Interviewer: The target is uncharacterized protein MJ1618 from Methanocaldococcus jannaschii: MITMKIIKTEYDKIKPYITKDGSIIRELLHPNIYKGVKQSLAEAIVPVGSKTLLHKHYTSEEIYYILEGRGLMTLDNEKFEVKKGDTIYIPPKTPHKIENIGNVPLKILCCSYPPYSHEDTEILE

The starting minibinder is: SRIAKALRKYLKKLSETQALKILIALIQEGAKASAEVAERYYPMFKELSKSSKKFIRGIAKAYAEFLGGVIKDKRSQ

Modelled complex:
């Protein structure tokens, strides 16, 4: 017996957009659509041959989980490669970007707490 | 078009960061516009997909595909 409201989104019904860092974003779950959730979950796609702009979030921490592809991540002063199955923690106020160094779209699951917002995000380059 | 070809040549002379900023601005403008206006941006990204620079070619192809989906959605009403 279910006594709570069920919140489920379906990937194929989510419309993508291009965010300020250049990645293709699908907001899988966000409080702007489903009030009450305390974090946001998005899929970010970085096209073959491309990268994101360097950026940071003033208040949100982020977790990246690599769904597909290979990337070169810059996190503060460090550069390192990431691949499918890797998880990266990004503290608030930490400059970061990621470059697709593979031959397929780089797909990243991004969890943000507090939820991602445009106003919390600063492009640094 | 002449404008699209000129942009393709211009972007090749820029750093990747500068080119990416321009491409982001263009796709965001195209995506928020009406279907009719967005359709005018589509040939621009198709032309950029012919770039000899892998960086420009890759993102232009992805942005063209994205914009094609946006146009289809707007027309479905």
């Amino acid at each position: 017996m279910i006594t709570m409201k069920i919140i489920k989104t379906e990937y194929d019904k989510i419309k993508p957009y291009i965010t300020k860092d250049g990645s293709i974003i699908r907001e899988l779950l966000h409080p702007n659509i489903y009030k009450g959730v305390k974090q946001s979950l998005a899929e970010a796609i970085v096209p073959v041959g491309s990268k994101t702009l360097l950026h940071k979030h003033y208040t949100s921490e982020e977790i990246y989980y690599i769904l597909e592809g290979r990337g070169l991540m810059t996190l503060d002063n460090e550069k390192f490669e990431v691949k499918k199955g890797d998880t990266i923690y990004i503290p608030p106020k930490t400059p970061h970007k990621i470059e697709n160094i593979g031959n397929v779209p780089l797909k990243i699951l991004c969890c943000s707490y507090p939820p991602y917002s445009h106003e919390d995000t600063e492009i640094l380059e | 078009s002449r404008i699209a070809k000129a942009l393709r040549k211009y972007l090749k002379k820029l750093s990747e960061t500068q080119a990416l900023k321009i491409l982001i601005a263009l796709i965001q403008e195209g995506a928020k516009a009406s279907a009719e206006v967005a359709e005018r941006y589509y040939p621009m990204f198709k032309e950029l997909s012919k770039s000899s620079k892998k960086f420009i070619r890759g993102i232009a192809k992805a942005y063209a595909e994205f914009l094609g989906g946006v146009i289809k959605d707007k027309r479905s009403q």

Designer: Every structure and binding outcome here is predicted rather than measured.

Interviewer: What does the first round, Gly58→Asn + Ile59→Thr in the binder, do?

Designer: Predicted binding is stronger, and this becomes the incumbent. On helix 4, Gly58 only grazes the target, whereas Asn58 rests against target Gly49. Thr59 hydrogen-bonds to target Ser50, where isoleucine simply packs. Polar side chains may suit this loop, though neither mutation can be credited alone.

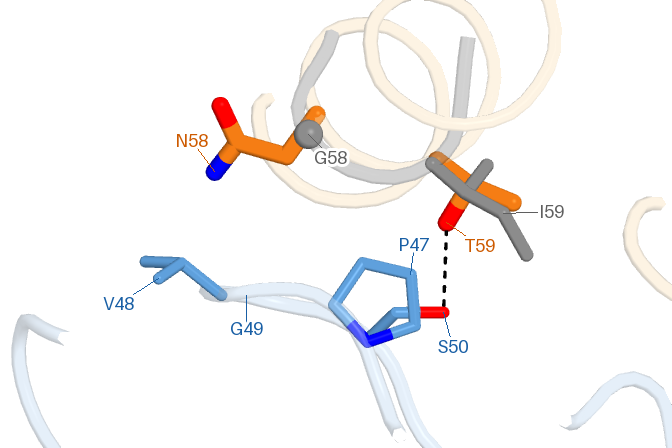
Gly58→Asn + Ile59→Thr beside target Pro47 to Ser50, with old side chains gray, new ones orange and target residues blue. Only one of the repeated predictions is pictured each time, with dashes for its possible hydrogen bonds; the discussion ignores those that don't recur across predictions.

Interviewer: From there, what about Glu16→Asp + Phe66→Val?

Designer: The design is far less likely to bind, by the model, so the incumbent stays. Glu16 on helix 2 forms a salt bridge with target Lys51, and Phe66 on helix 4 covers target Pro16, Tyr17 and Ile18. With both shortened, the binder has no reliable placement to examine.

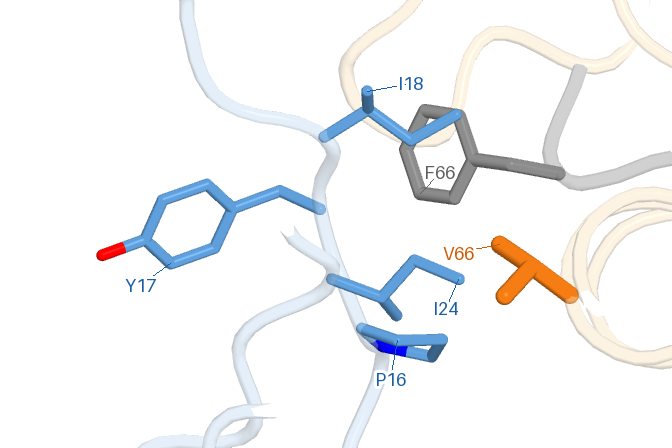
Phe66→Val with target Pro16, Tyr17, Ile18 and Ile24.

Interviewer: And Arg40→Lys + Phe66→Val?

Designer: That pair is expected to hurt badly and is dropped. Arg40 on helix 3 has no lasting target contact, and the new placement is uncertain. Both setbacks share Val66, suggesting that losing the aromatic ring is costly in this background.

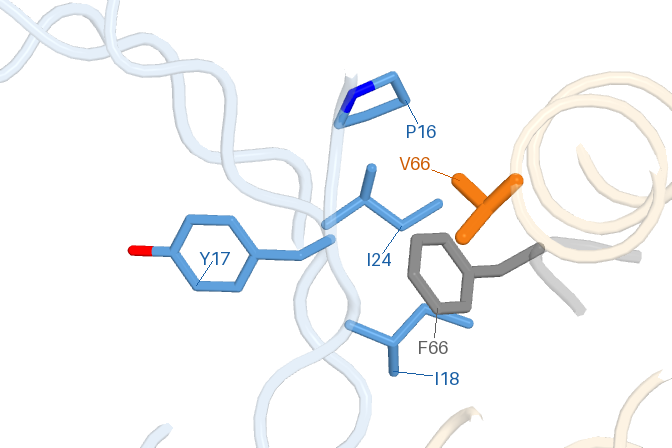
Phe66→Val near target Pro16 to Ile18 and Ile24.

Interviewer: What happens with Gln28→Trp + Phe66→Ile?

Designer: Predicted binding is about the same, so nothing is kept. Trp28 on helix 2 retains glutamine's hydrogen bond to the target Ile18 backbone and adds packing against target Thr19, Lys20 and His118. Ile66 gives up target Tyr17, and binder Glu16 loses its salt bridge. Gains and losses may cancel.

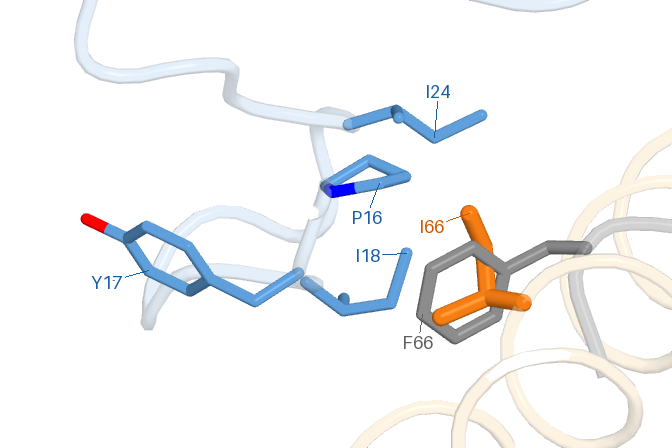
Phe66→Ile with target Pro16, Tyr17, Ile18 and Ile24.

Interviewer: How about Glu16→Asp + Ile27→Val + Phe66→Val?

Designer: The modelled interaction gets slightly stronger, making this the incumbent. Asp16 hardly reaches target Lys51, which now hydrogen-bonds to binder Thr17. Val27 on helix 2 keeps its contact with target Ile18, and Val66 exchanges target Tyr17 for target Ile24. Only Ile27→Val separates this from round two, so it rescues that pair, perhaps by letting the helices settle differently around target Ile18.

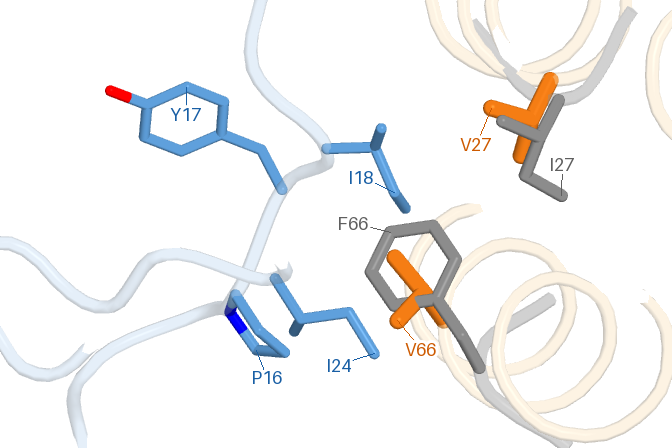
Ile27→Val + Phe66→Val beside target Pro16, Tyr17, Ile18 and Ile24.

Interviewer: What comes of Leu7→Ile + Gln28→Asn?

Designer: It is predicted to be harmless but brings no gain, so the incumbent holds. Position 7 on helix 1 makes no stable target contact either way, and the shorter amide of Asn28 still reaches the target Ile18 backbone.

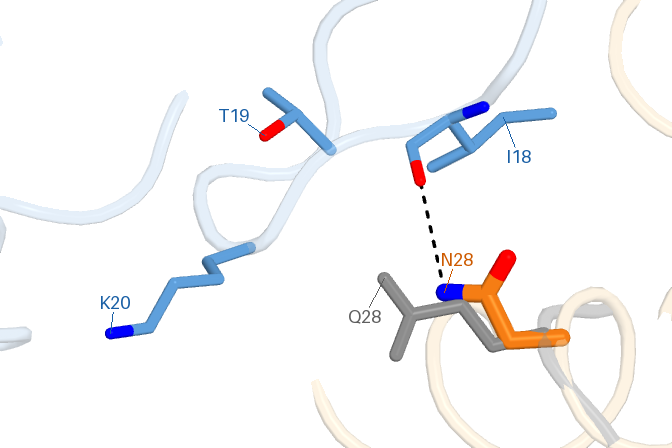
Gln28→Asn with target Ile18, Thr19 and Lys20.

Interviewer: And Phe55→Met + Ala62→Met, both on helix 4?

Designer: The modelled interaction hardly changes, and neither is adopted. Met55 touches target Gly49 and Ser50 instead of Ser50 and Lys51. Met62 extends beyond target Pro47 to Ile24 and Ile45, but binder Leu20, Tyr63 and Val66 each lose some packing, possibly offsetting that reach.

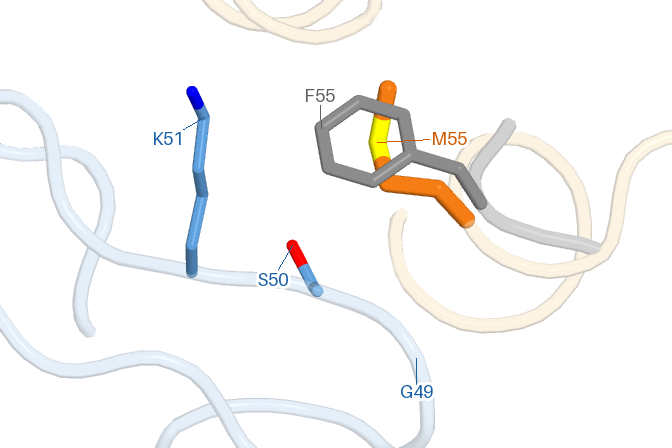
Phe55→Met beside target Gly49, Ser50 and Lys51.

Interviewer: What about Asp16→Glu + Asn58→Gly?

Designer: Predicted binding is much weaker, and the incumbent stands. Asp16 only brushes target Lys51, but Asn58 by now packs against target Val48 and hydrogen-bonds to its backbone. The mutant cannot be placed confidently. Glycine removes that side chain and may loosen the helix, though both mutations restore starting residues, so context probably matters.

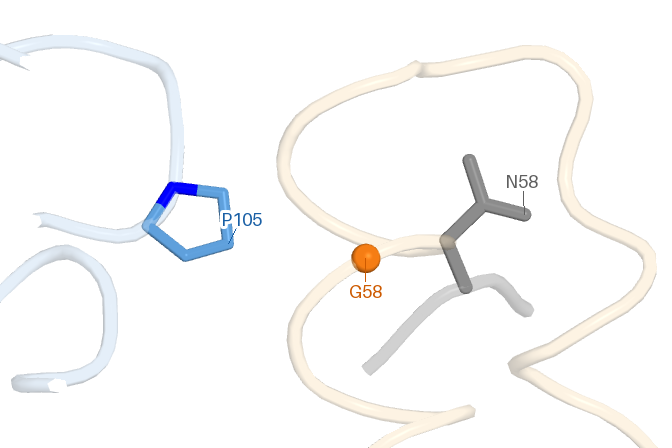
Asn58→Gly with target Pro105, the old binder overlaid on the new pose.

Interviewer: How does Arg2→Leu + Pro43→Ala fare?

Designer: It is expected to help slightly, and both mutations join the incumbent. These positions on helices 1 and 3 have no persistent target contact before or after, so contacts don't explain the gain. Replacing proline might steady helix 3.

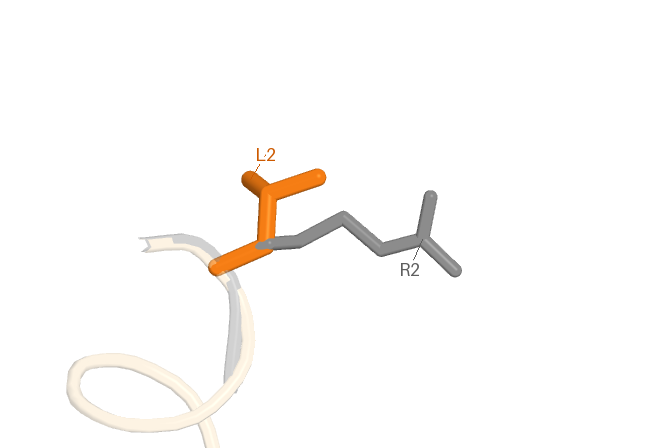
Arg2→Leu, with no target residue near enough to draw.

Interviewer: What does Ile24→His + Val27→Ile do to the binder?

Designer: The modelled interaction gets weaker, so the pair is discarded. Binder Ile24 on helix 2 lies against target Ile18, Gly22 and Leu53. Histidine instead hydrogen-bonds to the target Thr19 backbone and touches target Lys20, while position 27 still meets target Ile18. A polar contact may be poor compensation for hydrophobic packing, but Ile27 also undoes the earlier rescue.

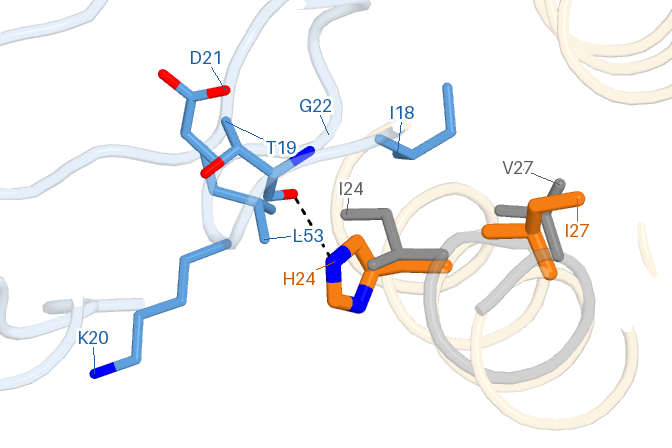
Ile24→His + Val27→Ile with target Ile18 to Gly22 and Leu53.

Interviewer: And Gln28→Asn + Phe55→Met?

Designer: The design is about as likely to bind, by the model, and the incumbent remains. Asn28 preserves the bond to the target Ile18 backbone, while Met55 again trades target Lys51 for Gly49 and keeps Ser50. An aromatic ring seems dispensable there.

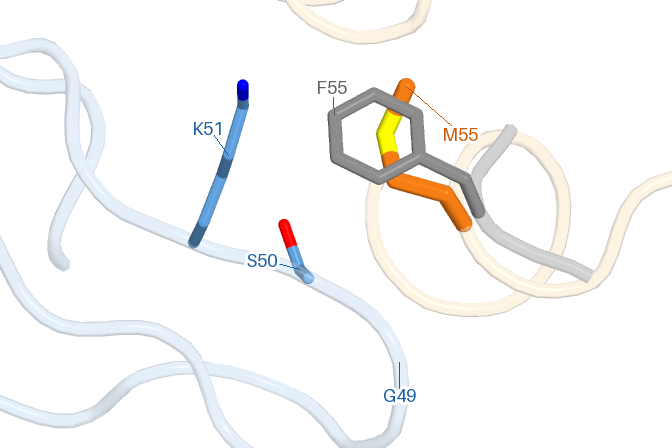
Phe55→Met with target Gly49, Ser50 and Lys51.

Interviewer: What about Gln28→Asn + Ser52→Asp + Phe55→Met?

Designer: This is predicted to be neutral and isn't carried forward. Binder position 52, in a loop, has no regular target partner as either residue. Met55 sits as in the previous round, but Asn28 now only skims target Ile18, suggesting its hydrogen bond is not essential.

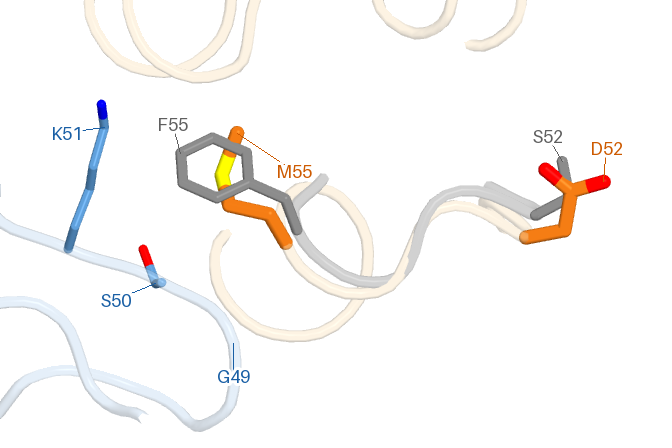
Ser52→Asp + Phe55→Met with target Gly49 to Lys51.

Interviewer: How does Asn58→Leu + Ala62→Met + Tyr63→Gln turn out?

Designer: These helix 4 mutations are predicted to be harmful together, leaving the incumbent in place. Leu58 and Gln63 still touch target Val48 and Ile18 respectively, but the hydrogen bonds to the target backbone at Val48 and Gly22 disappear. Met62 spreads from target Pro47 onto Ile24, Ile45 and Pro105. Since Met62 is tolerated in round seven, the lost bonds are the likelier cause.

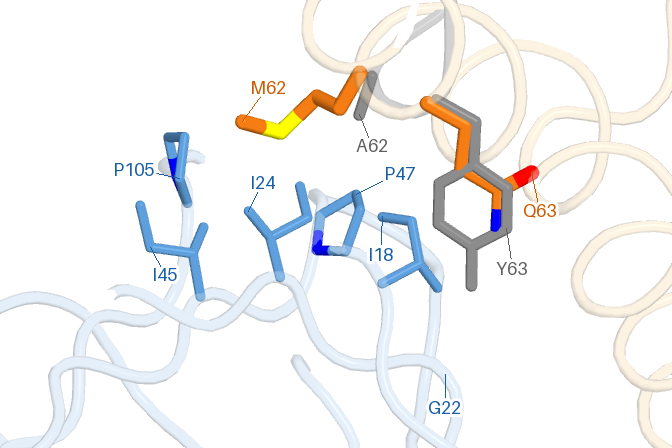
Ala62→Met + Tyr63→Gln among target Ile18, Gly22, Ile24, Ile45, Pro47 and Pro105.

Interviewer: And Asp16→Tyr + Phe55→Gly + Tyr63→Gln?

Designer: Predicted binding is far weaker, so none is retained. The binder docks differently: Tyr16 loses aspartate's faint touch on target Lys51, and Gly55 loses the packing against target Ser50 and Lys51. Gln63 bonds to the target backbone at Ile18 rather than Gly22. Stripping the side chain from position 55 may remove a support, but its effect isn't isolated.

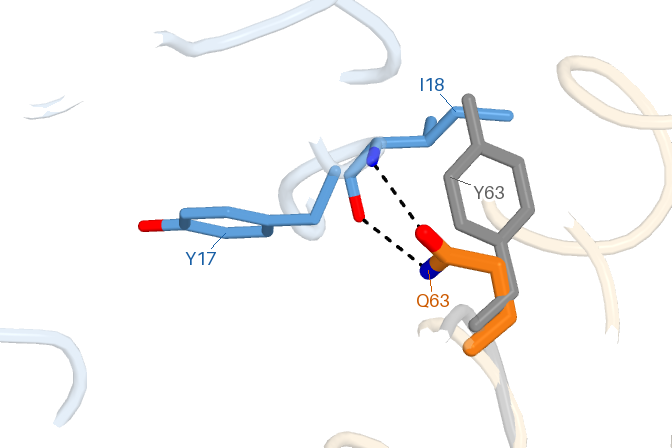
Tyr63→Gln near target Tyr17 and Ile18, the old binder overlaid on the new pose.

Interviewer: What happens with Leu20→Trp + Asp73→Tyr?

Designer: By the model, the design is much less likely to bind, and it is set aside. Leu20 on helix 2 nestles against target Lys51, Thr52 and Leu53, while Asp73 on helix 4 forms a salt bridge with target Lys15. No dependable arrangement emerges afterward. Tryptophan may be too bulky, and tyrosine removes the complementary charge; either could be responsible.

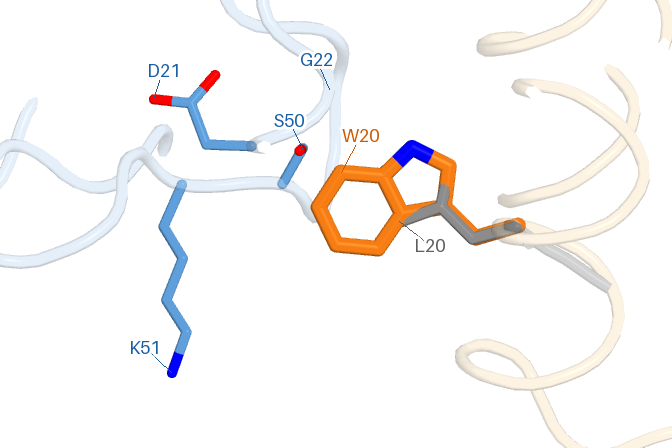
Leu20→Trp with target Asp21, Gly22, Ser50 and Lys51, the old binder overlaid on the new pose.

Interviewer: Which design is best overall?

Designer: The incumbent from round nine, carrying Arg2→Leu + Glu16→Asp + Ile27→Val + Pro43→Ala + Gly58→Asn + Ile59→Thr + Phe66→Val. Its predicted binding is far stronger than the starting design's, and its interface is modelled confidently. Its sequence is: SLIAKALRKYLKKLSDTQALKILIALVQEGAKASAEVAERYYAMFKELSKSSKKFIRNTAKAYAEVLGGVIKDKRSQ

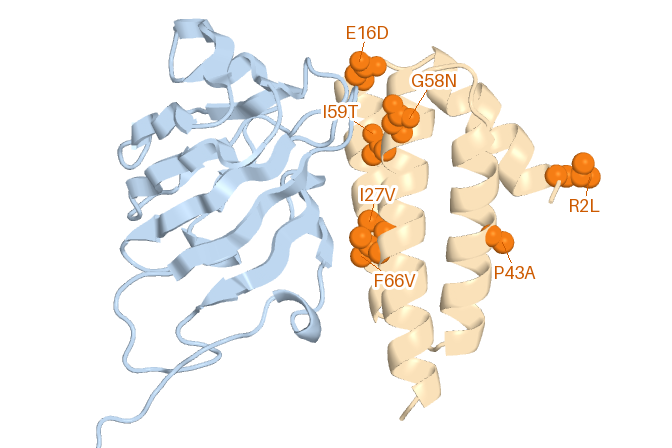
The final complex, with the target pale blue, the binder pale orange and side chains that differ from the start as orange spheres.

Interviewer: So what does this target want from a binder?

Designer: The predictions favor hydrophobic packing from helices 2 and 4, edged with hydrogen bonds. Binder Ile24, Val27, Tyr63 and Val66 surround target Ile18, while binder Leu20 and Ile24 cover target Leu53. Sizes appear coupled, since Val66 fares well only alongside Val27.

The favored polar contacts come from Asn58, Thr59 and Tyr63, which bond to target Val48, Ser50 and Gly22 respectively, with acidic Asp73 facing target Lys15. Binder position 55 accepts phenylalanine or methionine, and position 28 accepts glutamine, asparagine or tryptophan. Extra bulk at 28 or 62 brings no evident gain.

The predictions disfavor designs with glycine at 55 or 58, histidine at 24, glutamine at 63, or large aromatics at 20 and 73, though each of those warnings rests on mutations made in combination.